Client: The target is a bacterial CYTH domain-containing protein. Its site is a set of strands and adjoining loops with many acidic residues, and the binder is a nanobody.

Target sequence: MAVEIERKFLVVGDDWRDGAVPSRIRQAYLVRDPGRSVRVRDEDGRITLTIKGPGTDPQGRSRSEYEYELPAADADGLFALCEPGMIDKTRHRVDVAGRTWEVDEFHGRLAPLVLAEVELDDADADVVLPHWAGREVTGEPAYTNGALSRRA

Starting nanobody: EVQLVESGGGVVQPGGSLRLSCAASGFTFSDNNMHWVRQAPGKGPEWVSLIAWDSGTILYADSVKGRFTISRDNSKNTLYLQMNSLRPEDTALYYCARTRMIRRPGRRSRNLIDYSSQGTLVTVSS

Predicted structure:
């Protein structure tokens, strides 16, 4: 069983923009409970509904996930039903030493927050950190998607 | 068997114009977001522009905004880049690319970018 391991960093400077490929994301939650979430996301005009269940392994954090593409015409109506706290961000995908990093540039009330994430195969993997990867915030509650969606 | 074949490159003087085309086959073009990416000699790739599958979202790099226009014709499986007011720094090998969404159970979906192997060369010089 593979466990997704991610490291998350605050970002410094603007050099991460070189070679990056952006996508525009707005997202919000219909349901945001401790063991269940229902998220609506618009990424470059593709609308998805993502339902995540509770974790099945406290150490590994494996969760049931169901994702469905929705009609683009429904997007505004679905977002109007979501809880307050829409996230509006540009996700920049950039390759660093053979790994894809996702650099999220938040807009609106969360600006000027920029967070970078990289997915690893295991916790001990060597990773080449780019110079723009600042303080590591992996596991800090304040930088989870749930906390960010609730931040005023 | 995905194929992306660029054409329309050439040599042009500063201030000139070119129109690039990218013919796509081996996938459902109308379901895919498309990009232009360029690589200047001795430099890494630089993203230029995005057009969504339905043309509803269009983005440009700041370096080309106002000068370049991306478009697509889904009936012809063709992506275009109209380049106006060309500058020497626009000299590069231009590639089209598609974004694929990879779904992973219990993890975030990821977008990967599939590039052409060839590209079309644009040279802007006096």
């Amino acid at each position: 069983m593979a466990v997704e391991i991610e490291r998350k960093f605050l970002v410094v400077g603007d050099d991460w923009r070189d070679g990056a490929v952006p996508s525009r994301i707005r997202q919000a939650y219909l349901v945001r409970d401790p063991g269940r979430s229902v998220r609506v996301r618009d990424e470059d005009g593709r609308i998805t509904l993502t339902i995540k269940g509770p974790g099945t392994d406290p150490q590994g954090r494996s969760r049931s996930e169901y994702e469905y593409e929705l009609p683009a015409a429904d997007a505004d109506g679905l977002f109007a039903l979501c809880e307050p706290g829409m996230i509006d961000k540009t996700r920049h995908r950039v390759d660093v030493a053979g790994r894809t990093w996702e650099v999220d540039e938040f807009h609106g009330r969360l600006a000027p927050l920029v967070l970078a994430e990289v997915e690893l195969d295991d916790a001990d993997a060597d990773v080449v950190l780019p110079h723009w990867a600042g303080r590591e915030v992996t596991g800090e509650p304040a930088y989870t998607n749930g906390a960010l969606s609730r931040r005023a | 068997e995905v194929q992306l074949v660029e054409s329309g490159g050439g040599v042009v003087q500063p201030g000139g114009s070119l129109r690039l085309s990218c013919a796509a086959s081996g996938f459902t073009f109308s379901d895919n977001n498309m990009h232009w990416v360029r690589q200047a000699p001795g430099k890494g790739p630089e993203w230029v522009s995005l057009i969504a599958w339905d043309s509803g979202t269009i983005l440009y790099a700041d370096s080309v905004k106002g000068r370049f226009t991306i478009s697509r014709d889904n009936s012809k499986n063709t992506l275009y880049l109209q380049m106006n007011s060309l500058r020497p720094e626009d000299t590069a090998l231009y590639y089209c690319a598609r974004t694929r969404m990879i779904r992973r159970p219990g993890r975030r979906s990821r977008n990967l970018i599939d590039y052409s192997s060839q590209g079309t060369l644009v040279t802007v010089s006096s």

How are the designs compared?

Consultant: Each is set against the working design, the best so far. Structures and outcomes alike come from computation, with nothing measured experimentally. Numbering is sequential along each chain rather than by an antibody scheme.

Client: What does p.Trp53Pro do? The binder's Trp53 only grazes target Gly45 and Arg46.

Consultant: It ranks lower than the start. The model cannot place this variant reliably, so contacts offer no explanation. Proline restricts the backbone and may distort the binder's loop.

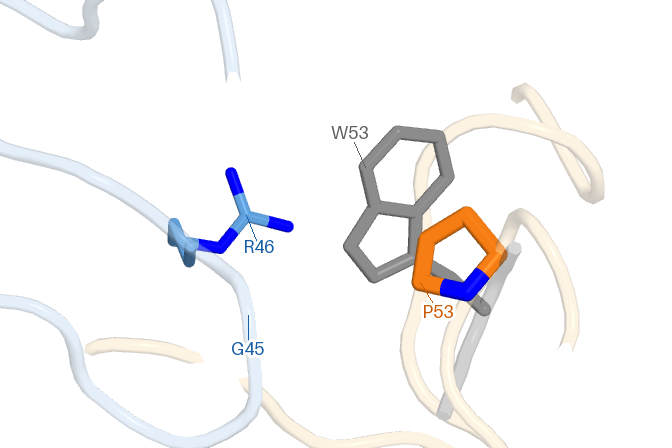
The p.Trp53Pro edit beside target Gly45 and Arg46, with the old side chain gray, the new one orange and target residues blue. Throughout, dashed lines are the polar contacts of just the one model drawn; the text counts only contacts that most of the models share.

Client: And p.Leu50Lys, where the leucine rests against target Asp44?

Consultant: Computed binding goes up sharply, and this becomes the working design. Lys50 still lies against Asp44, but adds a salt bridge to it and hydrogen bonds to target Ser23 and the Pro22 backbone. Its hydrocarbon stem probably stands in for leucine while its charged tip satisfies these polar groups.

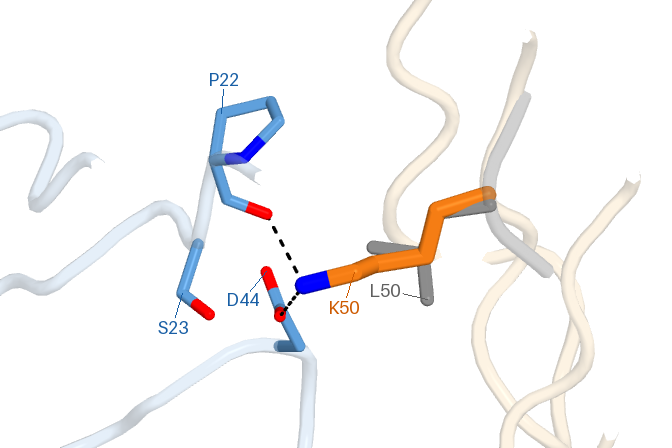
The p.Leu50Lys edit with target Pro22, Ser23 and Asp44.

Client: Binder Arg104, in the long CDR3 loop, forms a salt bridge with target Glu119. How does p.Arg104Lys fare?

Consultant: It is a poorer predicted binder. Lysine keeps the charge but makes no lasting target contact, although binder Met101 now touches target Arg46. The bridge may need arginine's reach and broad guanidinium group.

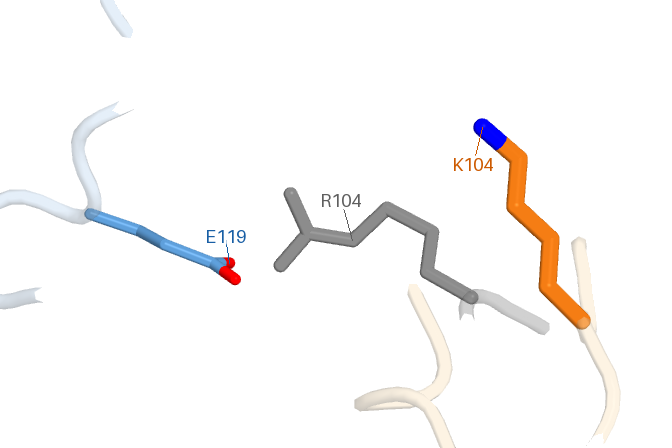
The p.Arg104Lys edit with target Glu119.

Client: What about p.Ile113Phe? The isoleucine sits against target Val21.

Consultant: The predicted effect is negative. Phenylalanine still meets Val21, but binder Asn111 loses its hydrogen bond to target Glu43. The larger ring may nudge the neighbouring loop.

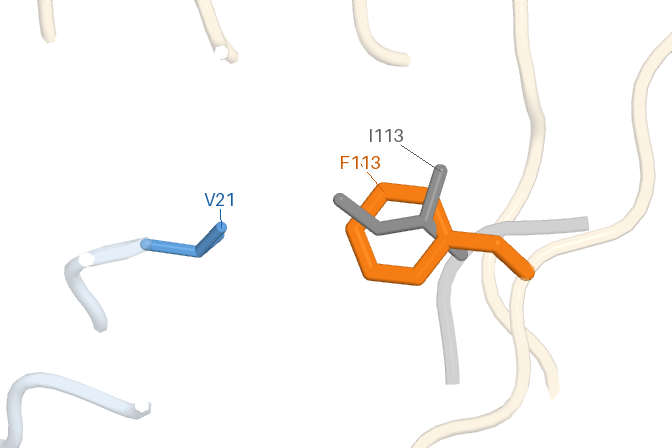
The p.Ile113Phe edit with target Val21.

Client: What happens with p.Arg104Gly, at the arginine paired with target Glu119?

Consultant: This design is expected to be a much weaker binder. Glycine holds no steady contact, and the hydrogen bond from binder Ser109 to target Glu67 also disappears. Beyond removing the bridge, glycine probably loosens the loop.

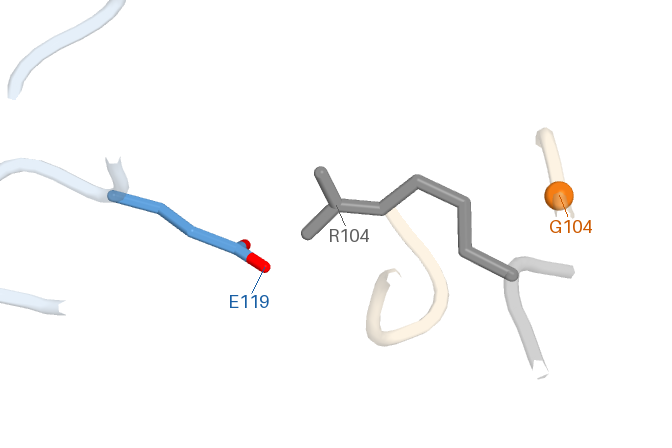
The p.Arg104Gly edit with target Glu119.

Client: Binder Met101 has no consistent target partner in the working design. What comes of p.Met101Tyr?

Consultant: It ranks higher, so Tyr101 joins Lys50 in the working design. The tyrosine lies against target Arg46, which gives up a hydrogen bond to the backbone of binder Asp31. Aromatic rings suit arginine's flat charged group, which plausibly outweighs that loss.

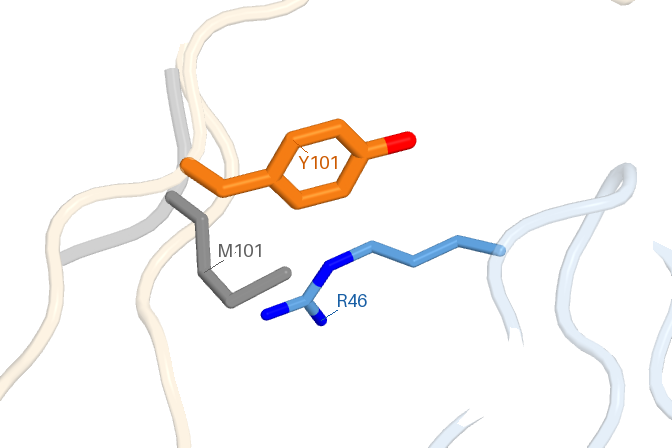
The p.Met101Tyr edit with target Arg46.

Client: Binder Arg108 forms salt bridges with target Glu4, Glu6, Glu102 and Glu117, close to the target's positive Arg91. How does p.Arg108Asn compare?

Consultant: Computed binding is essentially unchanged, and the working design keeps arginine. Asparagine only brushes target Glu4, Arg39, Glu65 and Glu67. The lost bridges would suggest a penalty, but perhaps repulsion from Arg91 and the cost of stripping water from the charges offset their value.

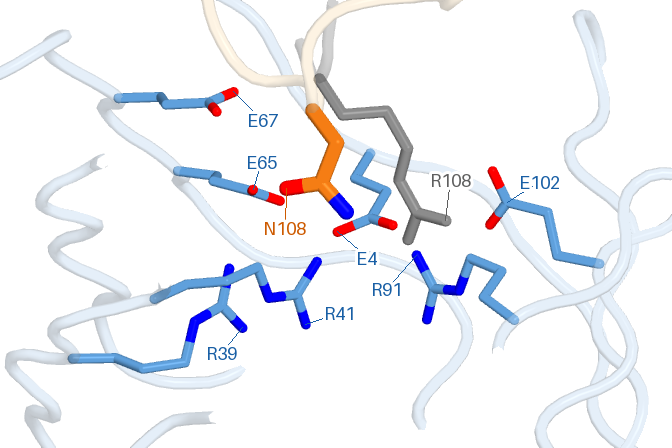
The p.Arg108Asn edit with target Glu4, Arg39, Glu65, Glu67, Arg91 and Glu102.

Client: And p.Lys50Asn? The lysine engages target Pro22, Ser23 and Asp44.

Consultant: That design ranks far lower. Asparagine retains the hydrogen bond to the Pro22 backbone, but neither the Ser23 bond nor the Asp44 bridge. A short, neutral side chain seems unable to serve all three partners.

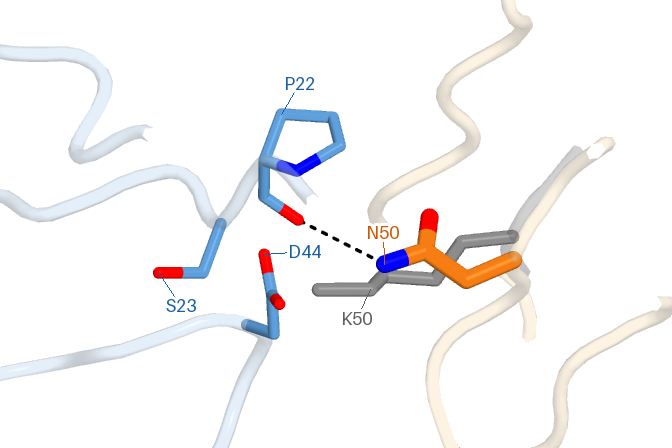
The p.Lys50Asn edit with target Pro22, Ser23 and Asp44.

Client: What does p.Lys50Ser do among those same three partners?

Consultant: Computed binding goes down, though less steeply. Serine hardly reaches target Val21 and Pro22. Binder Trp53 loses target Gly45, and binder Asn33 shifts its hydrogen bond from the backbone of target Asp44 to its side chain. Binder Asp31 and His35 gain contacts with target Arg46 and Val21, respectively, which may partly cushion the loss of lysine.

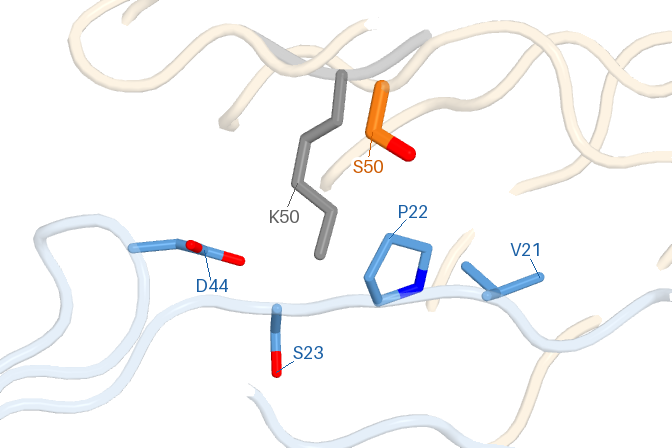
The p.Lys50Ser edit with target Val21, Pro22, Ser23 and Asp44.

Client: With Tyr101 in the binder, Arg104 still bridges to target Glu119. What does p.Arg104Lys do in this setting?

Consultant: The predicted effect is again negative. Lysine finds no stable partner here either, supporting the idea that charge alone is insufficient.

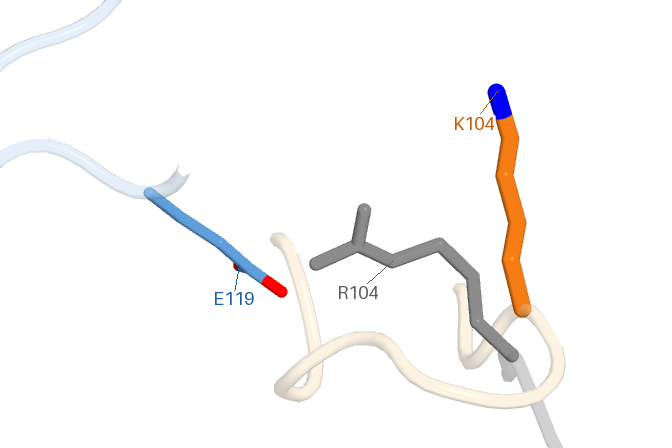
The p.Arg104Lys edit with target Glu119.

Client: How about p.Arg108Tyr, replacing the arginine that faces the target's glutamate cluster?

Consultant: It is expected to be a weaker binder. Tyrosine settles on no target residue. Since asparagine gives up the same bridges without penalty, the likelier problem is fitting a bulky ring into this charged spot.

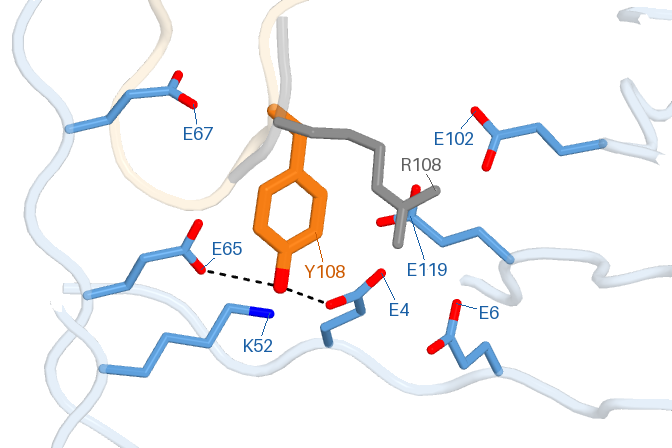
The p.Arg108Tyr edit with target Glu4, Glu6, Lys52, Glu65, Glu67, Glu102 and Glu119.

Client: What follows from p.Lys50Glu, at the lysine bonded to target Pro22, Ser23 and Asp44?

Consultant: Computed binding drops steeply. No dependable arrangement of the complex emerges, so the reason is conjecture: glutamate would likely repel Asp44 and could not donate a hydrogen bond to the Pro22 backbone.

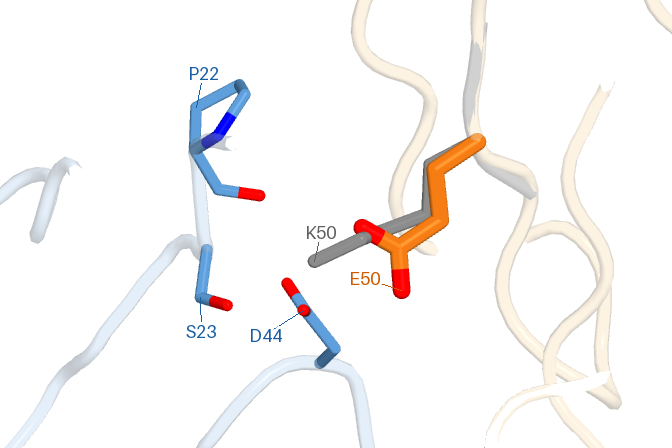
The p.Lys50Glu variant laid onto the earlier design's pose, with target Pro22, Ser23 and Asp44.

Client: Binder Asn111 hydrogen-bonds to target Glu43 and touches target Arg93. What about p.Asn111Tyr?

Consultant: This is a better predicted binder, and Tyr111 enters the working design. Tyrosine drops the Glu43 bond and stays against Arg93, while the backbone of binder Arg108 gains a hydrogen bond to target Glu4. The ring may give Arg93 a broader surface and help seat the loop.

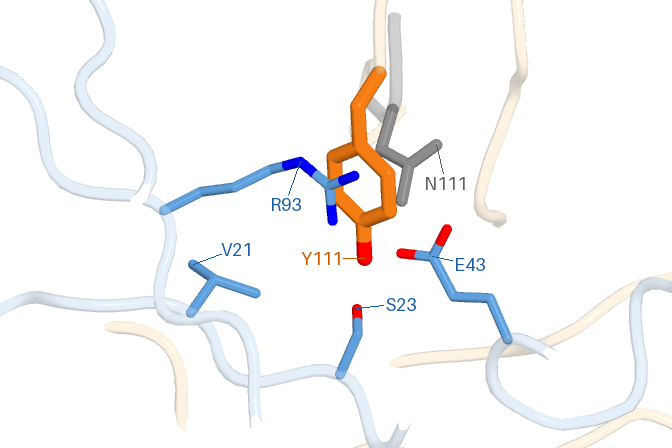
The p.Asn111Tyr edit with target Val21, Ser23, Glu43 and Arg93.

Client: And p.Arg107Tyr? This arginine touches target Ala2, bridges to Glu119 and Asp121, and hydrogen-bonds to the backbones of Glu65 and Leu120.

Consultant: The design ranks lower. Tyrosine merely leans on target Glu119, and binder Trp53 loses its packing against target Gly45. A neutral ring probably cannot replace arginine's polar network in this acidic patch.

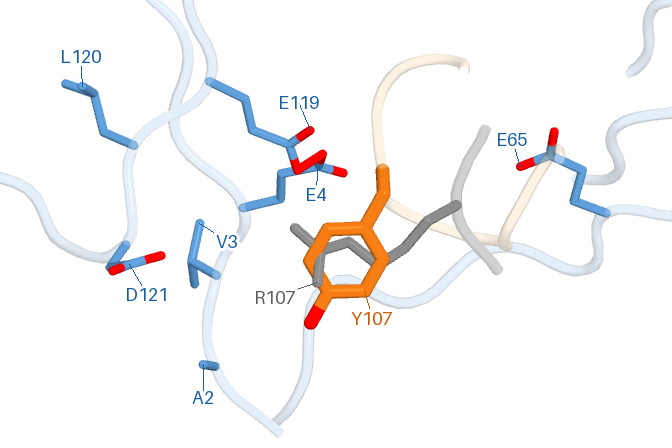
The p.Arg107Tyr edit with target Ala2, Glu65, Glu119, Leu120 and Asp121.

Client: Binder Ala52 only skims target Asp44. How does p.Ala52Arg turn out?

Consultant: It gives a poorer predicted binder. Arginine lies against target Asp44 and Gly45 without forming a salt bridge. Binder Lys50 and Thr57 lose their packing against Asp44, as does Trp53 against Gly45, which suggests that it crowds out its neighbours.

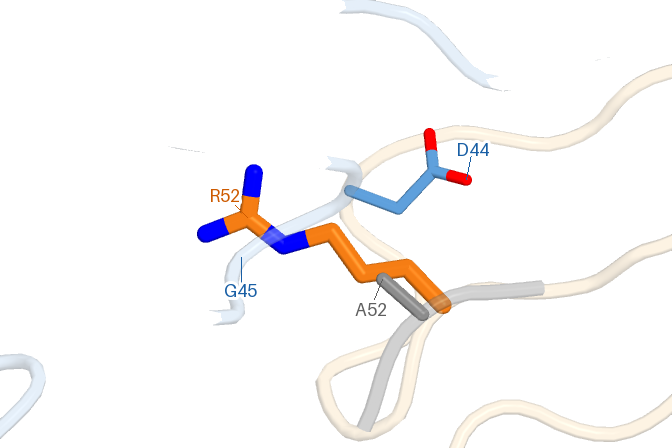
The p.Ala52Arg edit with target Asp44 and Gly45.

Client: Which design is best overall?

Consultant: The one carrying p.Leu50Lys+p.Met101Tyr+p.Asn111Tyr. It ranks far higher than the start, and its interface is predicted with confidence.

Final sequence: EVQLVESGGGVVQPGGSLRLSCAASGFTFSDNNMHWVRQAPGKGPEWVSKIAWDSGTILYADSVKGRFTISRDNSKNTLYLQMNSLRPEDTALYYCARTRYIRRPGRRSRYLIDYSSQGTLVTVSS

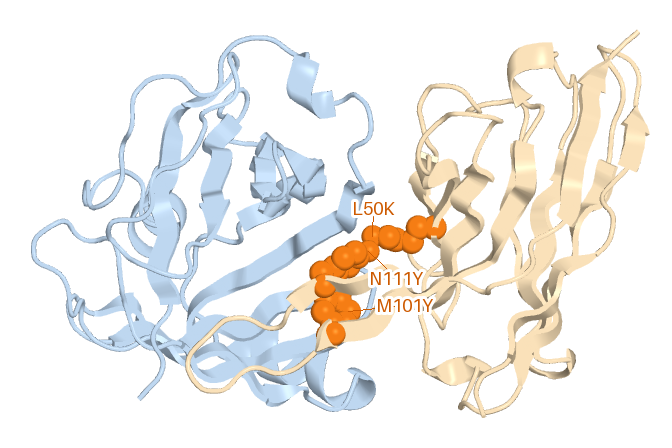
The whole final complex, with the target pale blue, the binder pale orange and the side chains that differ from the start as orange spheres.

Client: What does this target want from a binder?

Consultant: The predictions favor precisely placed positive charges: lysine at binder position 50 for target Pro22, Ser23 and Asp44, arginine at 104 for Glu119, and arginine at 107 for Glu119 and Asp121. They also favor tyrosines at 101 and 111, against target Arg46 and Arg93. Binder position 108 accepts arginine or asparagine, so its salt bridges seem to matter less than their appearance suggests.

On the binder, the predictions argue against leucine, short polar residues or glutamate at 50, lysine or glycine at 104, and proline at 53. They also disfavor tyrosine at 107 or 108 and extra bulk at 52 or 113, where alanine and isoleucine rank higher.